# Side-chain replacements in a nanobody against a Bastillevirus membrane-bound protein

The target was a membrane-bound protein from Bastillevirus.

Target sequence: MFTLYTFTYGALCKHDFDDAKSALTFMVAGVDAGDFTPASLWERTPEGSRVVFNRKELRDIYIKS

Starting nanobody, numbered sequentially along the chain: EVQLVESGGGLVQTGDSLRLSCAASGSIFNIDSMAWFRQAPGKQRELVARVFDDGSTRYADFAKVRFTISRDTAKQTVYLQMSSLRPEDTAVYYCAVEWGDDDYWGQGTQVTVSS

Computed backbone of the complex, before any changes:
Amino acid sequence: MFTLYTFTYGALCKHDFDDAKSALTFMVAGVDAGDFTPASLWERTPEGSRVVFNRKELRDIYIKS
Amino acid sequence: EVQLVESGGGLVQTGDSLRLSCAASGSIFNIDSMAWFRQAPGKQRELVARVFDDGSTRYADFAKVRFTISRDTAKQTVYLQMSSLRPEDTAVYYCAVEWGDDDYWGQGTQVTVSS
């Protein structure tokens, strides 16, 4: 499971996805709509959580998308 | 408190050019990105272009050829140079600034392109 964290007017929000591609598709659309800015993408497993993409990496993906 | 003031809008004819400006006021530094959005009546707001603090940019497909975003970091001002304007470019154009976790939006400037 993947969780995208975003900011809307300083408030941290989270969005859950089954895969990273769905999370990144949602991130690009939301930023282009002006709905939020991205913070980070996390993967959650039974063994724990890890950062998949930090803010800078999400920005780079957004720019190239 | 940050305030954004857009200017440069107006009524123009098809094929004309316009330059929009947006000045950010207040005691702010390290702005992460500055952007232009637009919204026509009855349509969803959409990105026109964004410029980041490292100079990288993103353009909407409709803007890639005809529009250029730039910023003057010393003046904390972002510009949108619009060329070859078409009636479908008619909209309110909004300046937006990303500063840390916060987003700031201007009041908008009307651009109207007549045939």

All structures and outcomes were computational predictions, and none was measured in an assay.

## Trial 1: D54Y and T57S

The predicted verdict on D54Y with T57S was a large loss. In the binder's CDR2 loop, D54 had formed a salt bridge with target R59, while T57 only grazed target I63. The variant could not be placed reliably on the target. Removing a negative charge beside R59, or adding a bulky ring there, may have been responsible, but the two replacements were not separated. The starting design remained the current lead.

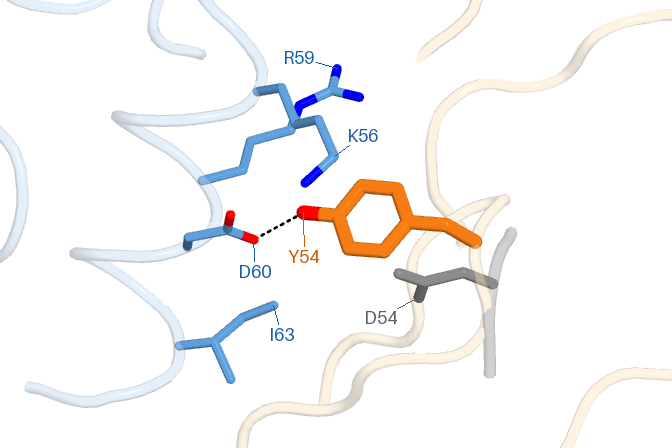
D54Y near target K56, R59, D60 and I63, with the old side chain in gray, the new one in orange and target residues in blue. Dashes in these pictures mark polar contacts in a single prediction; the text counts only contacts that most of the models share.

## Trial 2: D32L and D101G

Relative to the current lead, D32L with D101G lowered predicted affinity. Binder position 32, in CDR1, made only marginal contact with target R55 and R59 before and after. D101, in CDR3, had rested against target F7, formed a salt bridge with R55 and shared a backbone hydrogen bond with G10.

G101 instead bonded through its backbone to target T37. Binder D102 picked up contacts with target Y9 and G10, while binder G100 lost its hydrogen bond to R55. A flexible glycine may have let the loop settle less favorably, although a cost from D32L could not be excluded. Neither replacement was kept.

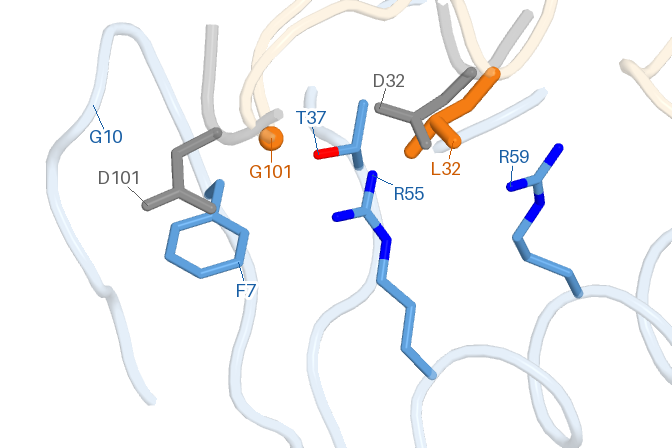
D101G and D32L with target F7, G10, T37, R55 and R59.

## Trial 3: R58L

Introducing R58L sharply reduced the binder's predicted affinity. R58, in CDR2, had formed a salt bridge with target D32, hydrogen-bonded to target Y62 and S65, including their backbones, and lain against Y62. No dependable binding mode emerged for the variant. Leucine has neither the charge nor the hydrogen-bond donors of the arginine side chain, which probably explained the loss. R58 was retained.

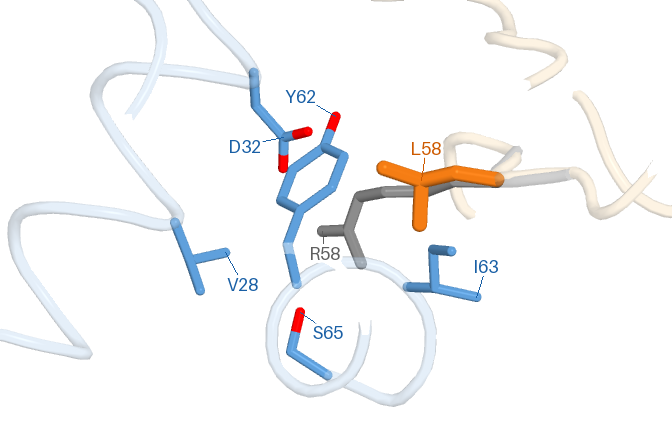
R58L, overlaid on the earlier design's pose, with target V28, D32, Y62, I63 and S65.

## Trial 4: D101F

D101F made for an essentially unchanged binder in the prediction. Phenylalanine preserved the CDR3 contact with target F7 but gave up the salt bridge to R55 and the backbone bond to G10. Contact between the two aromatic side chains may have offset those polar losses. The replacement was not carried forward.

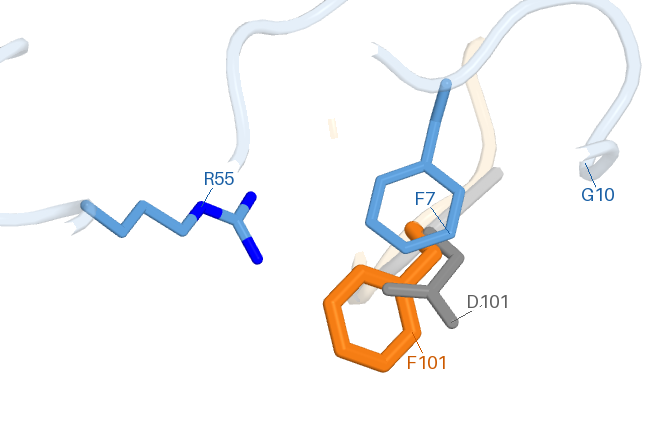
D101F with target F7, G10 and R55.

## Trial 5: R50N and G100L

The variant carrying R50N and G100L was predicted to bind far less strongly than the current lead. R50, in CDR2, had lightly touched target V31 and Y62, and the backbone of G100, in CDR3, had hydrogen-bonded to target R55. The variant's position on the target was too uncertain to show new contacts, and the loss could not be assigned to either replacement. Both were dropped.

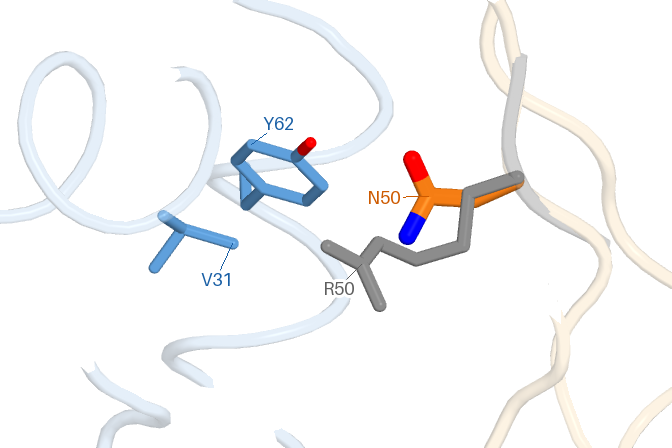
R50N, overlaid on the earlier design's pose, with target V31 and Y62.

## Trial 6: F52L

F52L appeared to leave predicted affinity about where it was. The ring of F52, in CDR2, had lain across R59, Y62 and I63 on a target helix, whereas the smaller leucine packed only against I63. Binder D54 lost its salt bridge to R59 and sat near the like-charged target D60. In return, binder D32 paired with R59 and binder R58 reached I63, so the changes may have balanced. F52 was retained.

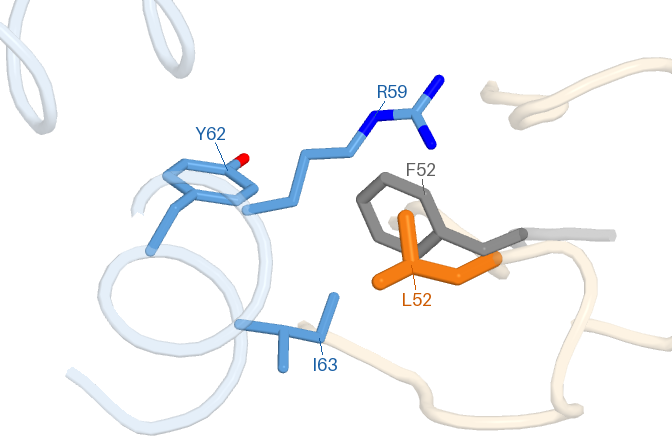
F52L with target R59, Y62 and I63.

## Trial 7: D102V

For D102V, the computed verdict was neutral. D102, in CDR3, had only brushed target Y9 and G10, and valine brushed G10 alone. A new salt bridge between binder framework residue R45 and target D35 brought no evident benefit. The aspartate seemed to contribute little, and the current lead stood.

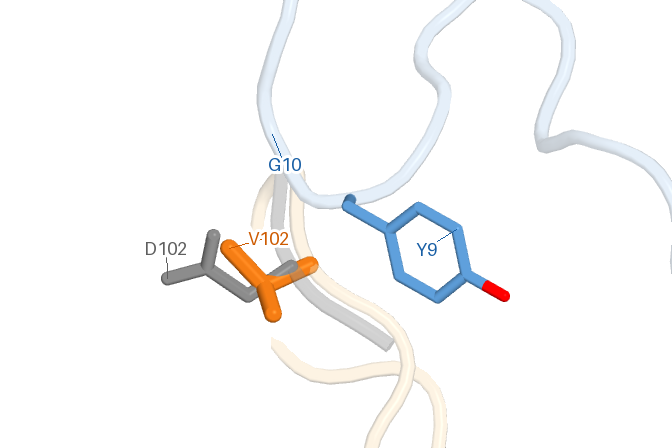
D102V with target Y9 and G10.

## Trial 8: D102Y and D103I

With the current lead as the baseline, D102Y with D103I raised predicted affinity. Y102 settled against the target loop at Y9 and G10, which the aspartate had scarcely reached. Its CDR3 neighbor at 103 exchanged contact with target Y9 for contact with F36 and T37. Trading two carboxylates for larger, less polar side chains plausibly suited these uncharged target residues, although neither replacement was tested alone. The pair was adopted into the current lead.

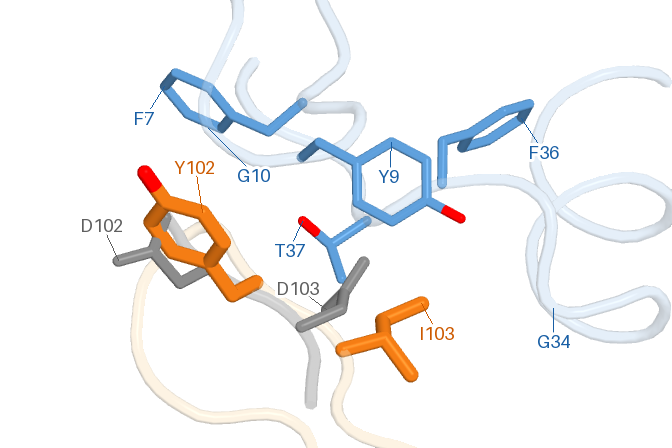
D102Y and D103I with target F7, Y9, G10, G34, F36 and T37.

## Trial 9: Y102K

Introducing Y102K kept modelled affinity about the same. Lysine lay against target Y9 and G10 as tyrosine had, while binder S56 lost a contact with target I63. The methylene chain of lysine may have supplied enough surface, suggesting that position 102 did not require a ring. Y102 stayed in the current lead.

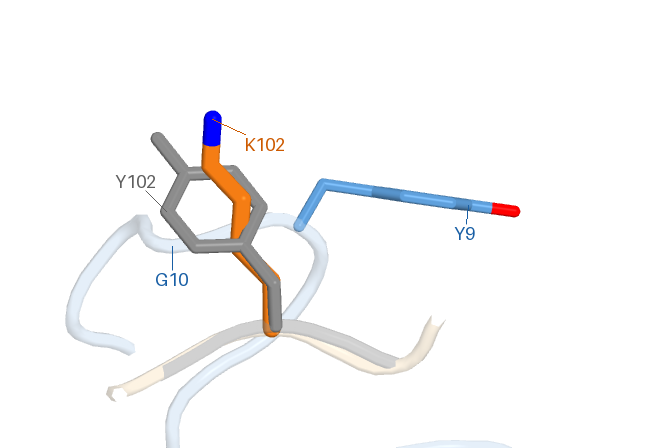
Y102K with target Y9 and G10.

## Trial 10: R50K

R50K made for a better predicted binder. In the current lead, R50 of CDR2 had hydrogen-bonded to target Y62 and the backbone of target V31, whereas lysine only skimmed those residues. The contacts therefore did not explain the gain. K50, which preserved the positive charge in a smaller side chain, was carried forward.

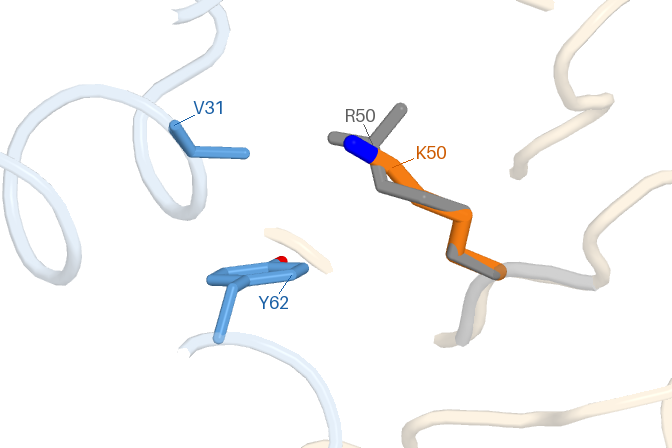
R50K with target V31 and Y62.

## Trial 11: G100F

The G100F variant was predicted to bind more strongly than the current lead. Glycine had offered only a backbone hydrogen bond to target R55. Phenylalanine packed against target F7 and R55, and its backbone bonded to T37.

Binder E98 and D101 lost their salt bridges to R55, which paired with binder D32 instead. Binder D101 and I103 gained packing against target G10 and G34, respectively, while binder S56 lost contact with target I63. Aromatic rings sit well against both other rings and arginine, and this probably outweighed the lost contacts. F100 joined the current lead.

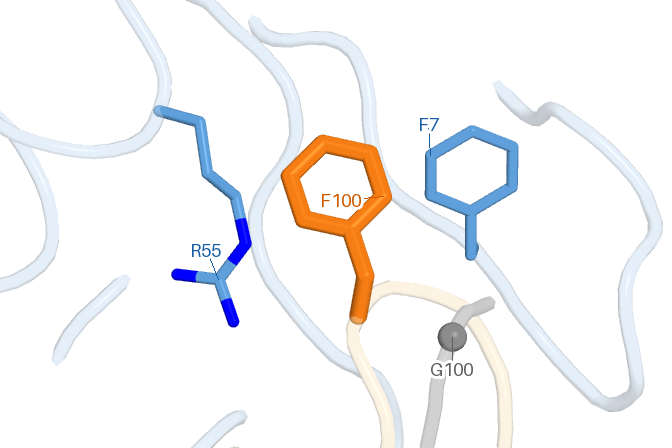
G100F with target F7 and R55.

## Trial 12: F100D

F100D appeared to leave predicted affinity lower. Aspartate made no stable contact with the target, so the packing against F7 and R55 and the bond to T37 disappeared. Binder D101 also lost its packing against target G10, and binder R45 and I103 lost contacts with target G34. Binder E98 and D101 regained their salt bridges to R55, but these apparently could not replace the ring. F100 was retained.

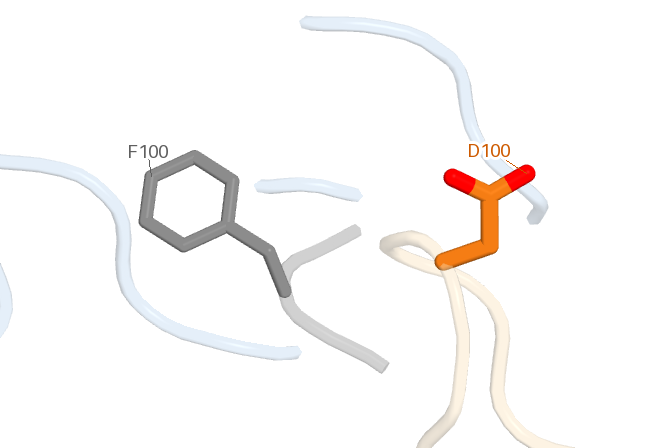
F100D, with the earlier binder overlaid on the new pose and no target residue close enough to draw.

## Trial 13: D101L

The predicted verdict on D101L was a loss. Leucine still touched target F7 but no longer packed against or hydrogen-bonded to G10. Binder Y102 gained contact with G10, yet F100 lost its contacts with target F7, T37 and R55. Since D101F had been tolerated beside G100, the aspartate may have mattered here mainly by positioning F100, although leucine might also simply have fitted less well than phenylalanine. D101 was retained.

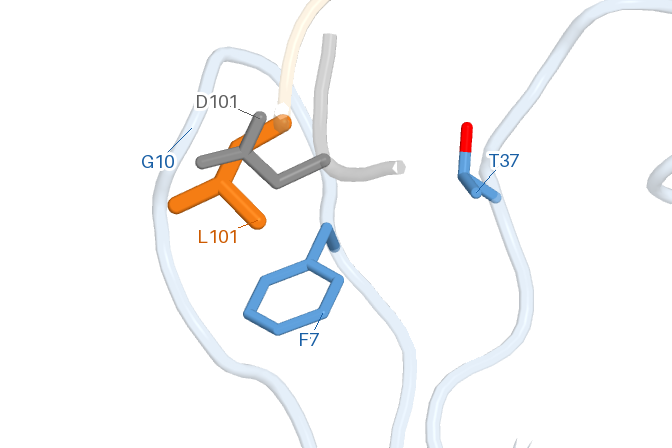
D101L with target F7, G10 and T37.

## Trial 14: F100K

Compared with the current lead, F100K lowered computed affinity. Like aspartate, lysine found no lasting partner in place of target F7, T37 and R55. The same neighboring contacts with target G10 and G34 were lost, and the same salt bridges to R55 returned. Similar results from opposite charges pointed to the missing ring as the likely cause. The replacement was discarded.

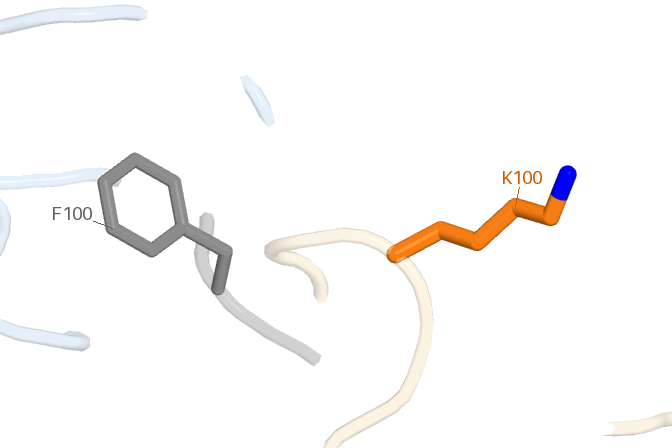
F100K, with the earlier binder overlaid on the new pose and no target residue near enough to show.

## Trial 15: D32W and D53G

Introducing D32W and D53G into the binder greatly reduced its predicted affinity. The two aspartates had formed salt bridges with target R55 and R59, respectively. W32 spread across target T37, P38, R55 and R59, while G53 made no consistent contact. The binder's framework also lost contacts from F37 to target A33 and from R45 to target G34, and D101 lost its packing against target G10.

The added bulk apparently did not compensate for removing two acidic partners from the target's arginines, although each replacement's share was unknown. Neither was kept.

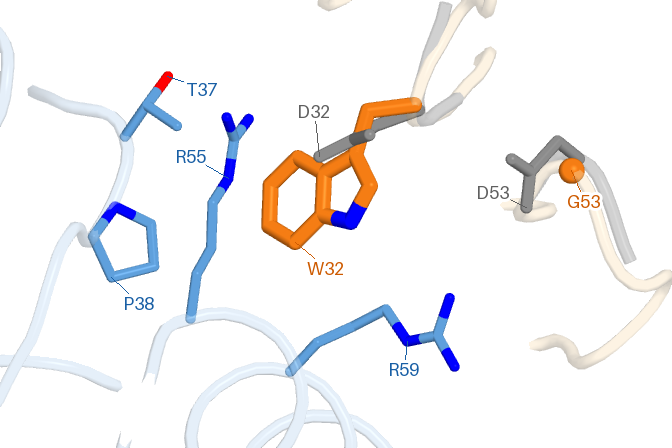
D32W and D53G with target T37, P38, R55 and R59.

## Trial 16: R58A

R58A made for a far worse predicted binder. Alanine still touched target Y62 but lost the salt bridge to target D32 and the hydrogen bonds to Y62 and S65. Binder F52 also lost contact with Y62, and binder F100 with target F7 and T37. Together with R58L, this suggested that the arginine's polar network held the wider interface in place. R58 was retained.

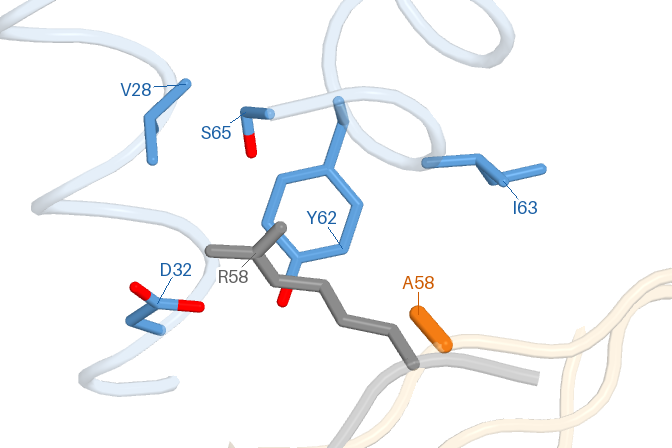
R58A with target V28, D32, Y62, I63 and S65.

## The design carrying R50K, G100F, D102Y and D103I

The best design overall came from trial 11. It was predicted to bind far better than the starting nanobody, and its interface was modelled with confidence.

Final sequence: EVQLVESGGGLVQTGDSLRLSCAASGSIFNIDSMAWFRQAPGKQRELVAKVFDDGSTRYADFAKVRFTISRDTAKQTVYLQMSSLRPEDTAVYYCAVEWFDYIYWGQGTQVTVSS

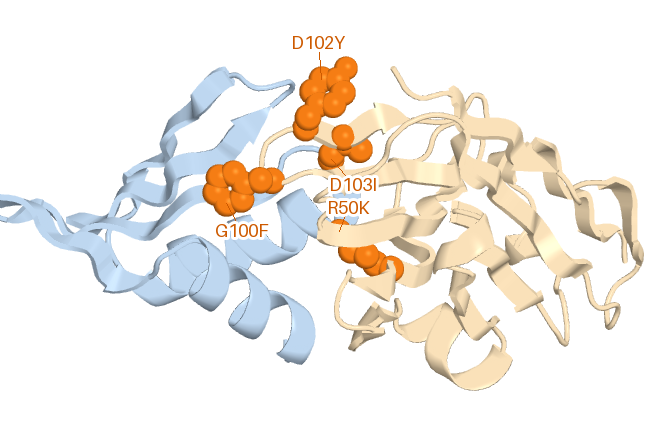
The whole final complex, with the target in pale blue, the binder in pale orange and the side chains that differ from the start as orange spheres.

## What the predictions favored

Along the target's helices, the predictions favored complementary charge. Binder R58 engaged target D32, Y62 and S65, while binder D32, D53 and D54 paired with target R55 and R59. Position 52 accepted either phenylalanine or leucine against target I63, and lysine was preferred to arginine at 50 for unclear reasons.

In CDR3, they favored packing: an aromatic ring at 100 against target F7 and R55, supported by D101 at target G10, and the Y102 and I103 pair against target Y9, G34 and T37. Position 102 was tolerant. Binder framework residues F37, R45, L47 and W105 contacted the target from D32 to D35 but were never varied.

The predictions disfavored a nonpolar residue at 58, either charge in place of F100, and leucine at 101 beside that ring. Paired replacements that removed acidic partners of R55 or R59 also fared poorly, as did R50N with G100L, although no single member of those pairs could be blamed.